# Shaping a nanobody interface against an Actinoplanes protein

The target was a PCC domain-containing protein from Actinoplanes, possibly a single domain of it. The binding site spanned a helix, neighbouring strands and loops, and the C-terminal tail.

Target sequence: MDIESDGSRIFVRVDRGEDVVATVRLAVERLDLSAAVVTSGVGMVQAAELGSAAGGGKRSFPGLLDLSSLSGSVLRRHGTQVARLQAVLNDARNRTVGGRLIAARCHGVVGVLLAAVDLSMDVSEPPR

Starting nanobody: EVQLVESGGGLVQAGGSLRLSCVASGISLSYLWLAWYRQPPGNERDWVATIGQSKIRYADSVKGRFTVSRDNAKNTLYLQMNSLEPEDTATYYCWDENREIWGQGTLVTVSS

Computed backbone of the complex, before any changes:
């Protein structure tokens, strides 16, 4: 992972083999941000895992997918980062899948753009 | 299907120790944010501890007594509980932040 920042705008490079969601959380943690908004994410991933609405199933995609959109937030719960990211991915046939990004391994490089947000509130506790 | 299964609960005397386990099936624990929560009888679930890739955080009420660890080779999260007190009596749950799933829980009863 490499991080470049000009104050409020943050660019994170996710390296080959790193998990996109975990790398975004680590970047926010390393910069000691109270919160961040993810506005863009682009690159190739493999082994993507997408969630659905609360209590819903997950979908696993073992092959290569092109990440074309990534958006969401990184907030805190009990002093640790909680990322909720939505992704749009395309396969080699340009079929599109989307959903909450649970995990995806970077295949080459994934670039993620974040904006720092000055918030002092935690997210609510997990639902039962 | 992804499941979290807690074990290691039981009856223990005050001052005693227990180690709880949470075994994940259907996933690897690499790159997971995992947490322990507990629900005292008749009360809401309370946060106990969180383990991520670089940070471990504890509730003030358990600091110094409880230790969280993981064994990625066994897909297992542990909660080592020492110096147990009657107010530690609860059903203990593990929680996967990414997948937003709970385990079924394991009951810990601490007698005076």
């Amino acid at each position: 992972m490499d991080i470049e920042s000009d104050g409020s705008r943050i660019f994170v490079r996710v390296d080959r083999g790193e998990d996109v969601v975990a790398t975004v959380r680590l970047a926010v943690e390393r910069l000691d941000l109270s919160a961040a908004v993810v506005t863009s994410g682009v690159g190739m991933v493999q082994a993507a895992e997408l969630g659905s609405a609360a209590g819903g199933g997950k979908r696993s995609f073992p092959g290569l997918l092109d990440l074309s959109s990534l958006s969401g937030s990184v907030l805190r719960r009990h002093g640790t980062q909680v990322a909720r990211l939505q992704a749009v991915l395309n396969d080699a046939r340009n079929r599109t899948v989307g959903g909450r990004l649970i995990a995806a391994r970077c295949h080459g490089v994934v670039g993620v753009l974040l904006a720092a947000v000055d918030l002092s509130m935690d997210v609510s506790e997990p639902p039962r | 299907e992804v499941q979290l299964v807690e074990s290691g609960g039981g009856l223990v005397q005050a001052g005693g120790s227990l180690r709880l386990s949470c075994v994940a099936s259907g996933i690897s624990l690499s790159y997971l944010w995992l947490a322990w929560y507990r629900q005292p009888p008749g009360n809401e679930r309370d946060w106990v501890a969180t383990i991520g890739q670089s940070k471990i955080r504890y509730a003030d009420s358990v600091k110094g007594r409880f230790t969280v660890s993981r064994d990625n080779a066994k897909n297992t999260l542990y909660l080592q509980m020492n110096s147990l007190e009657p107010e530690d009596t609860a059903t203990y749950y593990c929680w996967d932040e990414n997948r937003e799933i709970w385990g079924q829980g394991t009951l810990v009863t601490v007698s005076s």

All structures and binding changes were computed, and none was measured in the laboratory. Residues are numbered sequentially along each chain, not by an antibody scheme, and belong to the nanobody unless assigned to the target. Each candidate was built from, and compared with, the best design so far, called the incumbent.

## 1. Lys55Ile, Arg57Lys and Arg99Tyr

In CDR2, Lys55 grazed target Glu29 and Arg57 grazed the target's 78–80 segment. In CDR3, Arg99 formed a salt bridge with target Glu49 and rested against target Ile102. Relative to the starting design, these replacements strengthened the predicted interaction and were carried forward.

Ile55 packed against target Glu29 and Thr80, and Lys57 against target Gly79 and Thr80. Tyr99 hydrogen-bonded to target Glu49 while contacting target Lys58 and Ile102. Closer packing may have helped, although no replacement could be credited alone.

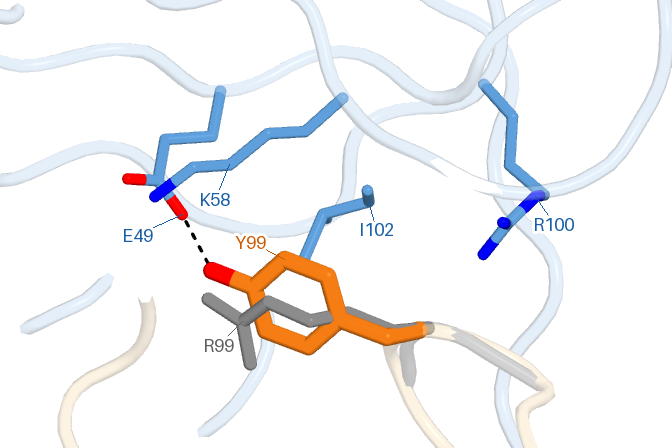
Arg99Tyr near target Glu49, Lys58 and Ile102, with the old side chain gray, the new one orange and target residues blue. Dashes in these pictures mark polar contacts in a single prediction; the text follows the consensus of the predictions, so the two can differ.

## 2. Gly52His

Gly52, in CDR2, had no steady target contact. The computed verdict on histidine was a probable large loss in affinity, and the incumbent stayed.

His52 hydrogen-bonded to target Arg25, but Trp33 lost its hydrogen bond to target Thr80, and Tyr31 and Thr50 lost packing. The added bulk perhaps displaced its neighbours.

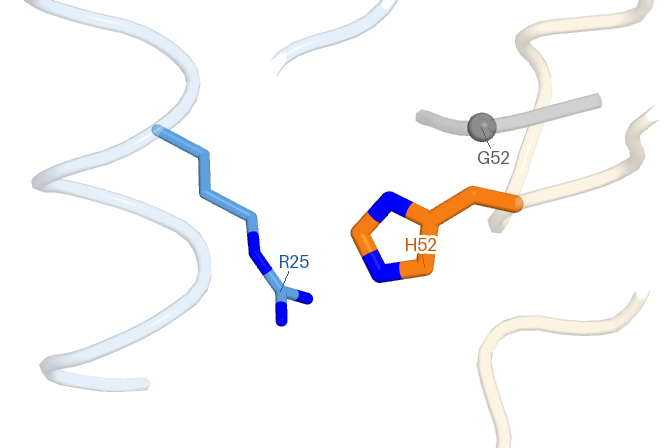
Gly52His beside target Arg25.

## 3. Tyr31Phe

Tyr31, in CDR1, lay against target Asp19 and Ala22. With phenylalanine, the candidate was predicted to bind about as tightly as the incumbent, which was retained.

Phe31 still touched target Asp19, and its backbone hydrogen-bonded to target Arg25. The hydroxyl apparently contributed little.

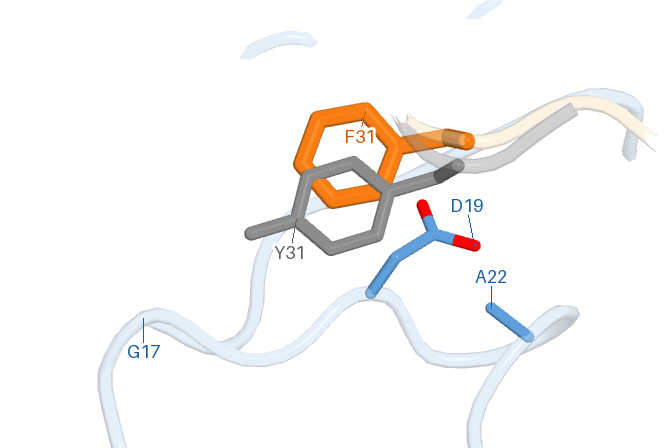
Tyr31Phe near target Asp19 and Ala22.

## 4. Trp33Leu

Trp33, in CDR1, packed against target Arg25 and Thr80 and hydrogen-bonded to the latter. Relative to the incumbent, leucine made the modelled interaction stronger and was adopted.

Leu33 fitted against target Arg25 and Val82. Hydrogen bonds appeared from the Tyr31 backbone to target Arg25 and from Asn98 to the backbone of target Ile102. The smaller hydrophobic side chain may have let the loops settle closer.

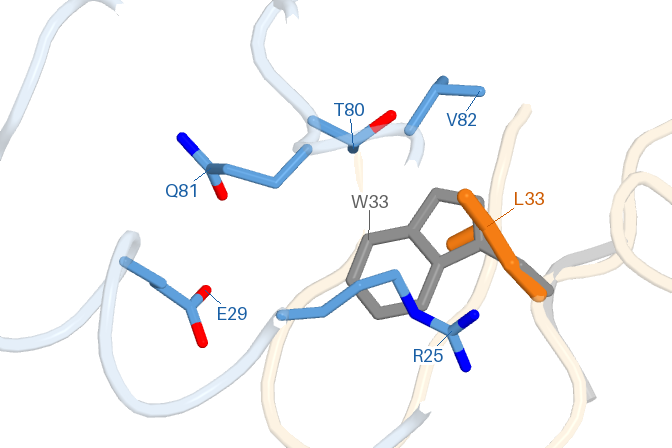
Trp33Leu among target Arg25, Thr80 and Val82.

## 5. Tyr99Trp

Tyr99 hydrogen-bonded to target Glu49 and contacted target Lys58 and Ile102. The prediction for tryptophan was a probable steep fall in affinity, so tyrosine remained.

Trp99 touched all three residues without making the hydrogen bond. Asn98 also lost its bond to target Arg25, and Glu100 its salt bridge to target Arg100. A larger ring seemingly could not compensate for these polar contacts.

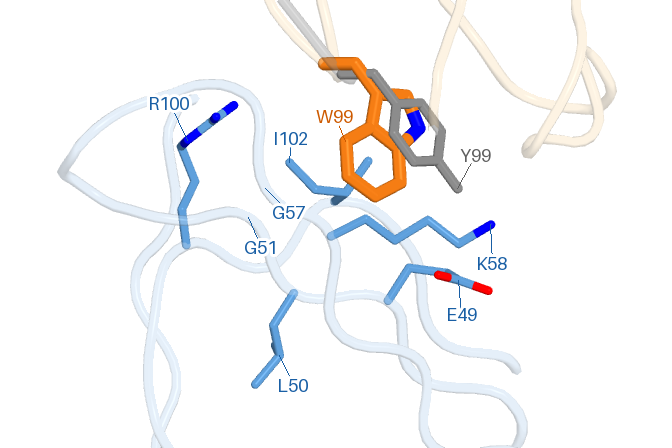
Tyr99Trp near target Glu49, Lys58 and Ile102.

## 6. Gly52His and Gln53Leu

In CDR2, Gly52 lacked a steady partner and Gln53 only brushed target Ala22. The paired replacements gave a tighter predicted binder, which became the incumbent.

His52 packed against target Ala22 and Arg25, hydrogen-bonding to the arginine, while Leu53 covered target Ala22 and Leu26. Lys57 gained a salt bridge to target Glu29, although Ser54 lost its hydrogen bond there. The contrast with candidate 2 suggested that histidine depended on its surroundings: Leu53, the earlier Leu33, or both.

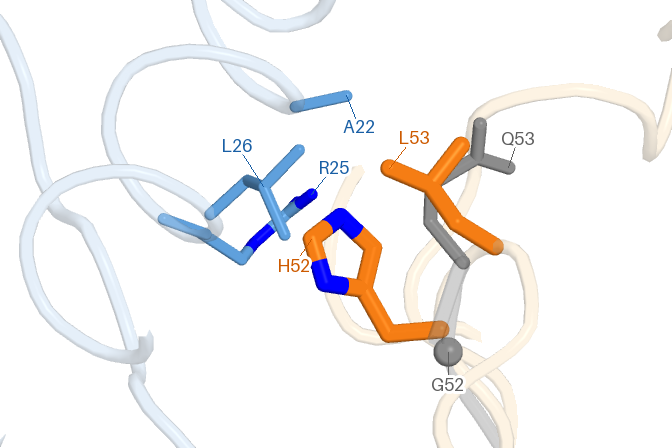
Gly52His and Gln53Leu beside target Ala22, Arg25 and Leu26.

## 7. Thr50Val

Thr50, in CDR2, rested against target Thr80. Relative to the incumbent, valine made the predicted interaction much weaker and was dropped.

Val50 kept that contact, but Leu33 left target Val82 and framework Tyr37 lost its hydrogen bond to target Glu125. The local contacts did not explain why exchanging a hydroxyl for a methyl cost so much.

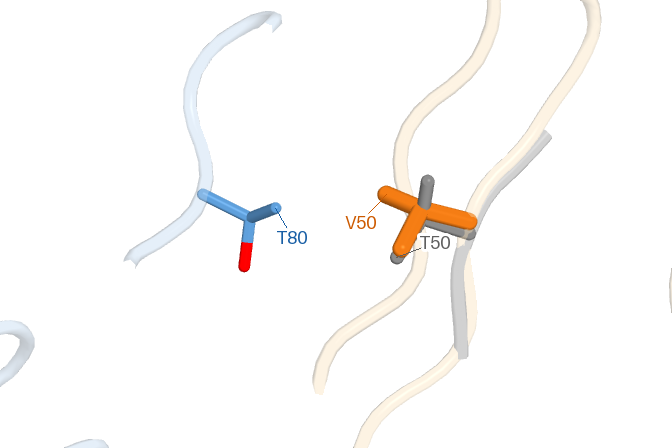
Thr50Val beside target Thr80.

## 8. Lys57Glu

Lys57 paired with target Glu29 and hydrogen-bonded to the backbone of target Gly79. The computed assessment of glutamate was a probable major loss in affinity, and lysine was kept.

Glu57 made neither bond and placed its negative charge near target Glu29. Repulsion in place of attraction was the likely cause.

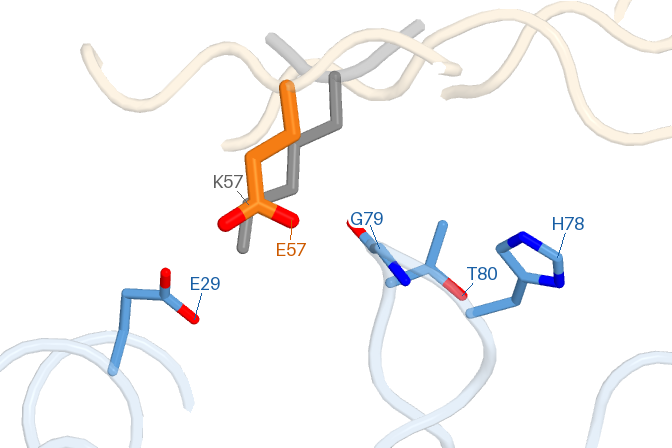
Lys57Glu near target Glu29 and Gly79.

## 9. His52Tyr, Trp95Val and Tyr99Trp

His52 and Tyr99 hydrogen-bonded to target Arg25 and Glu49, respectively, while Trp95, in CDR3, lay against target Pro126. This candidate was predicted to bind far more loosely than the incumbent and was discarded.

No reliable binding geometry emerged. Tyr99Trp had already been costly alone, so little could be concluded about the other replacements.

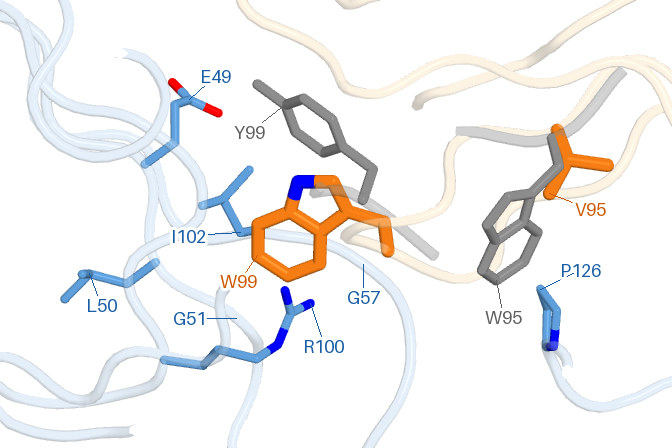
Tyr99Trp and Trp95Val laid onto the earlier design's pose, near target Glu49, Ile102 and Pro126.

## 10. His52Phe and Asn98Tyr

His52 and CDR3's Asn98 both hydrogen-bonded to target Arg25, and Asn98 also bonded to target Arg100 and Ile102. Relative to the incumbent, the pair greatly weakened the modelled interaction and was set aside.

The nanobody could not be placed with confidence. Phenylalanine cannot reproduce histidine's hydrogen bond, and tyrosine may have been too bulky for the asparagine's network.

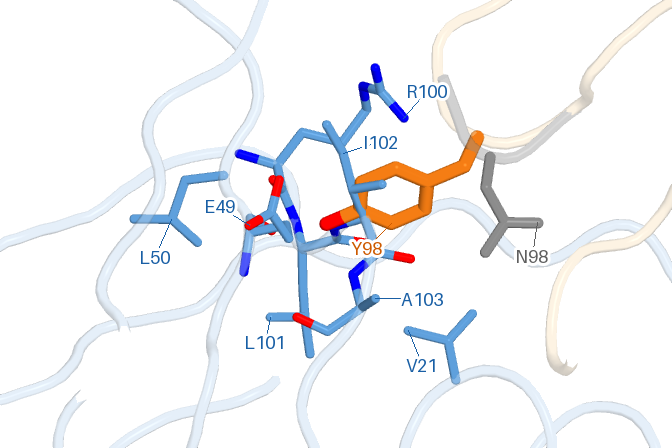
Asn98Tyr laid onto the earlier design's pose, near target Val21, Arg100 and Ile102.

## 11. Leu33Phe, Ile55Arg and Glu97Pro

Leu33 contacted target Arg25, Thr80 and Val82, Ile55 touched target Glu29, and Glu97, in CDR3, formed a salt bridge with target Arg77. The prediction was a probable sharp drop in affinity, leaving the incumbent unchanged.

The complex had no dependable arrangement. Proline removes the charge and constrains the backbone, but its effect was not isolated.

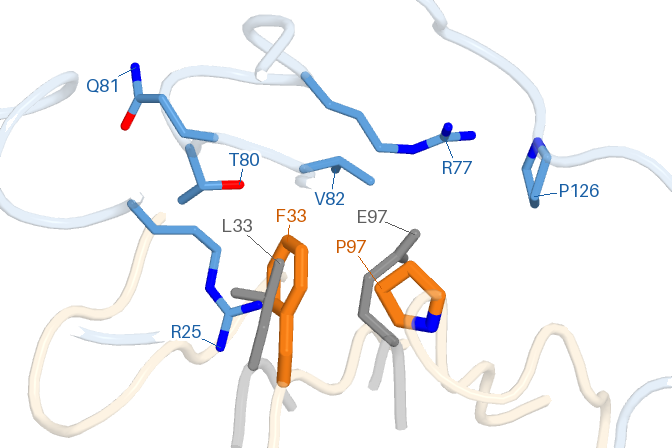
Leu33Phe and Glu97Pro near target Arg25, Arg77 and Val82.

## 12. Ile27Met, Thr50Ser and Tyr99Val

Ile27, in CDR1, skimmed target Lys58, Thr50 touched target Thr80, and Tyr99 bonded to target Glu49. The resulting candidate was a much looser predicted binder and was not retained.

Met27 packed against target Lys58 and Ile102, but Ser50 scarcely reached target Thr80. Val99 made backbone hydrogen bonds to target Gly56 and Arg100 while losing target Glu49. The lost contacts plausibly outweighed the gains.

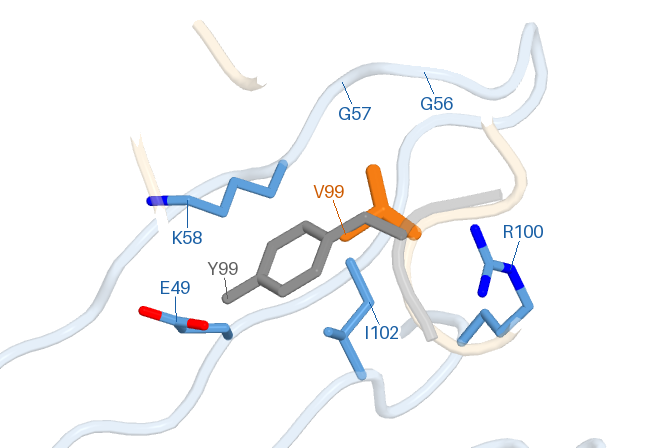
Tyr99Val near target Glu49, Gly56, Arg100 and Ile102.

## 13. Gly26Ile, Ile55Leu and Asn98Arg

The backbone of Gly26, in CDR1, hydrogen-bonded to target Lys58, Ile55 touched target Glu29, and Asn98 linked target Arg25, Arg100 and Ile102. Relative to the incumbent, these replacements made the computed interaction far weaker and were rejected.

No trustworthy pose was found. Placing arginine near two target arginines was one possible cause.

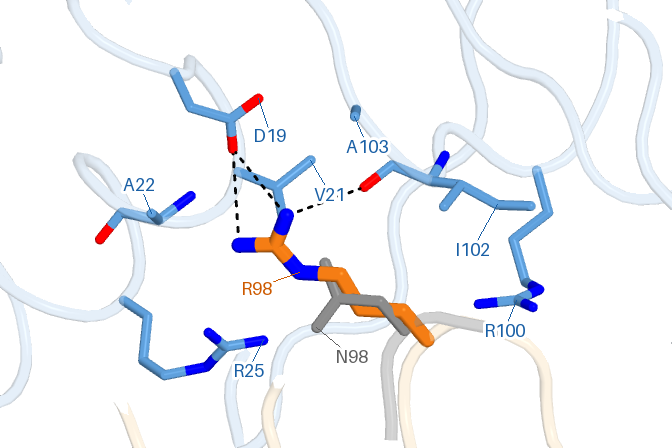
Asn98Arg near target Arg25, Arg100 and Ile102.

## 14. Leu33Pro, His52Phe and Ile55Val

Leu33 contacted target Arg25, Thr80 and Val82, His52 bonded to target Arg25, and Ile55 touched target Glu29. The modelled result was a probable heavy loss in affinity, so the incumbent stood.

Of Leu33's partners, Pro33 kept only target Arg25. Phe52 packed along the helix without a hydrogen bond, Val55 still touched target Glu29, and Lys57 lost both its polar contacts. Several losses probably combined.

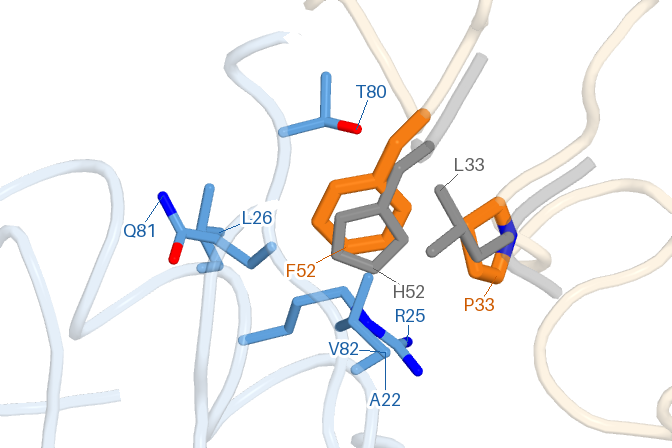
His52Phe and Leu33Pro near target Ala22, Arg25, Leu26 and Val82.

## 15. Lys57Arg, Glu97Lys and Asn98Ala

Lys57 paired with target Glu29, Glu97 paired with target Arg77, and Asn98 made its hydrogen-bond network. This candidate was expected to bind much more loosely than the incumbent and was abandoned.

Its placement was uncertain. Lys97 may have repelled target Arg77, and alanine cannot form side-chain hydrogen bonds.

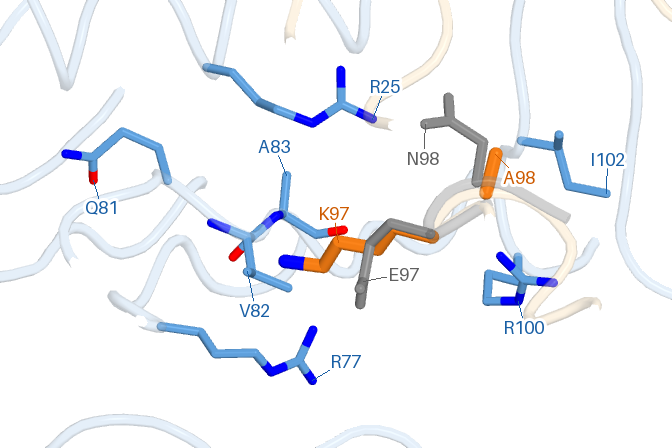
Glu97Lys and Asn98Ala laid onto the earlier design's pose, near target Arg25, Arg77 and Arg100.

## 16. Trp95Leu and Tyr99Gln

Trp95 lay against target Pro126, and Tyr99 contacted target Glu49, Lys58 and Ile102. Relative to the incumbent, the pair markedly weakened the predicted interaction and was not adopted.

No credible pose resulted. Losing two aromatic surfaces may have removed too much packing.

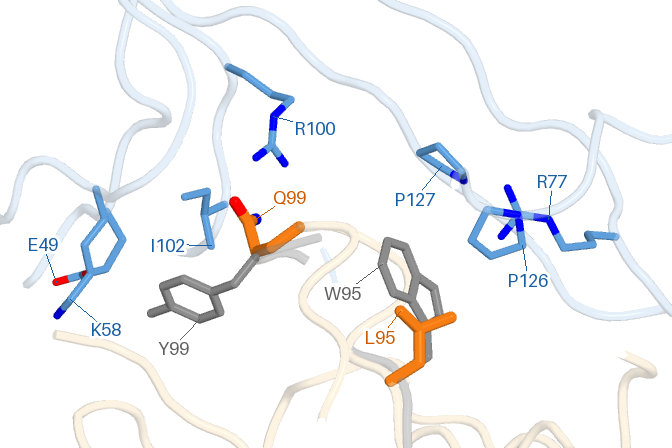
Tyr99Gln and Trp95Leu laid onto the earlier design's pose, near target Glu49, Ile102 and Pro126.

## What the target wanted

Candidate 6 was best overall, with a confidently modelled interface and far stronger predicted binding than the starting design. It carried Trp33Leu, Gly52His, Gln53Leu, Lys55Ile, Arg57Lys and Arg99Tyr.

Final nanobody: EVQLVESGGGLVQAGGSLRLSCVASGISLSYLLLAWYRQPPGNERDWVATIHLSIIKYADSVKGRFTVSRDNAKNTLYLQMNSLEPEDTATYYCWDENYEIWGQGTLVTVSS

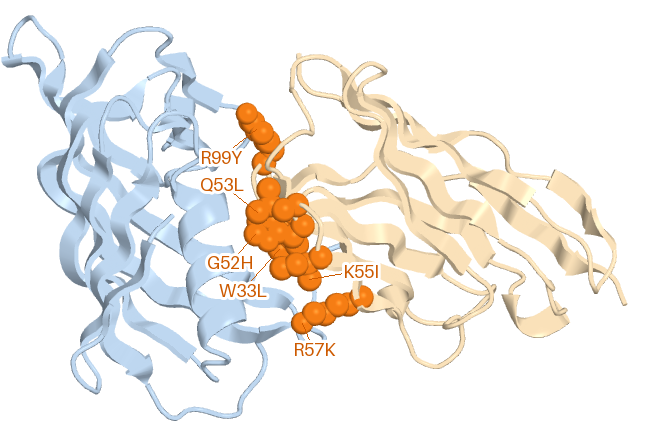
The final complex, with the target pale blue, the nanobody pale orange and side chains differing from the start shown as orange spheres.

Along the target helix, the predictions favored leucine at nanobody position 33, histidine at 52 together with hydrophobic Leu53, and positive Lys57 opposite target Glu29. Position 31 accepted either tyrosine or phenylalanine. At 99, they favored tyrosine, which combined packing with a hydrogen bond to target Glu49.

Acidic Glu97 and Glu100 and compact, polar Asn98 met the target's arginines, while Tyr37, Trp95 and Trp102 held its tail. These roles rested on modelled contacts, since none of these residues was replaced alone. The clearest choices to avoid, according to the predictions, were negative charge at 57, valine at 50, tryptophan at 99, and histidine at 52 without the accompanying changes nearby.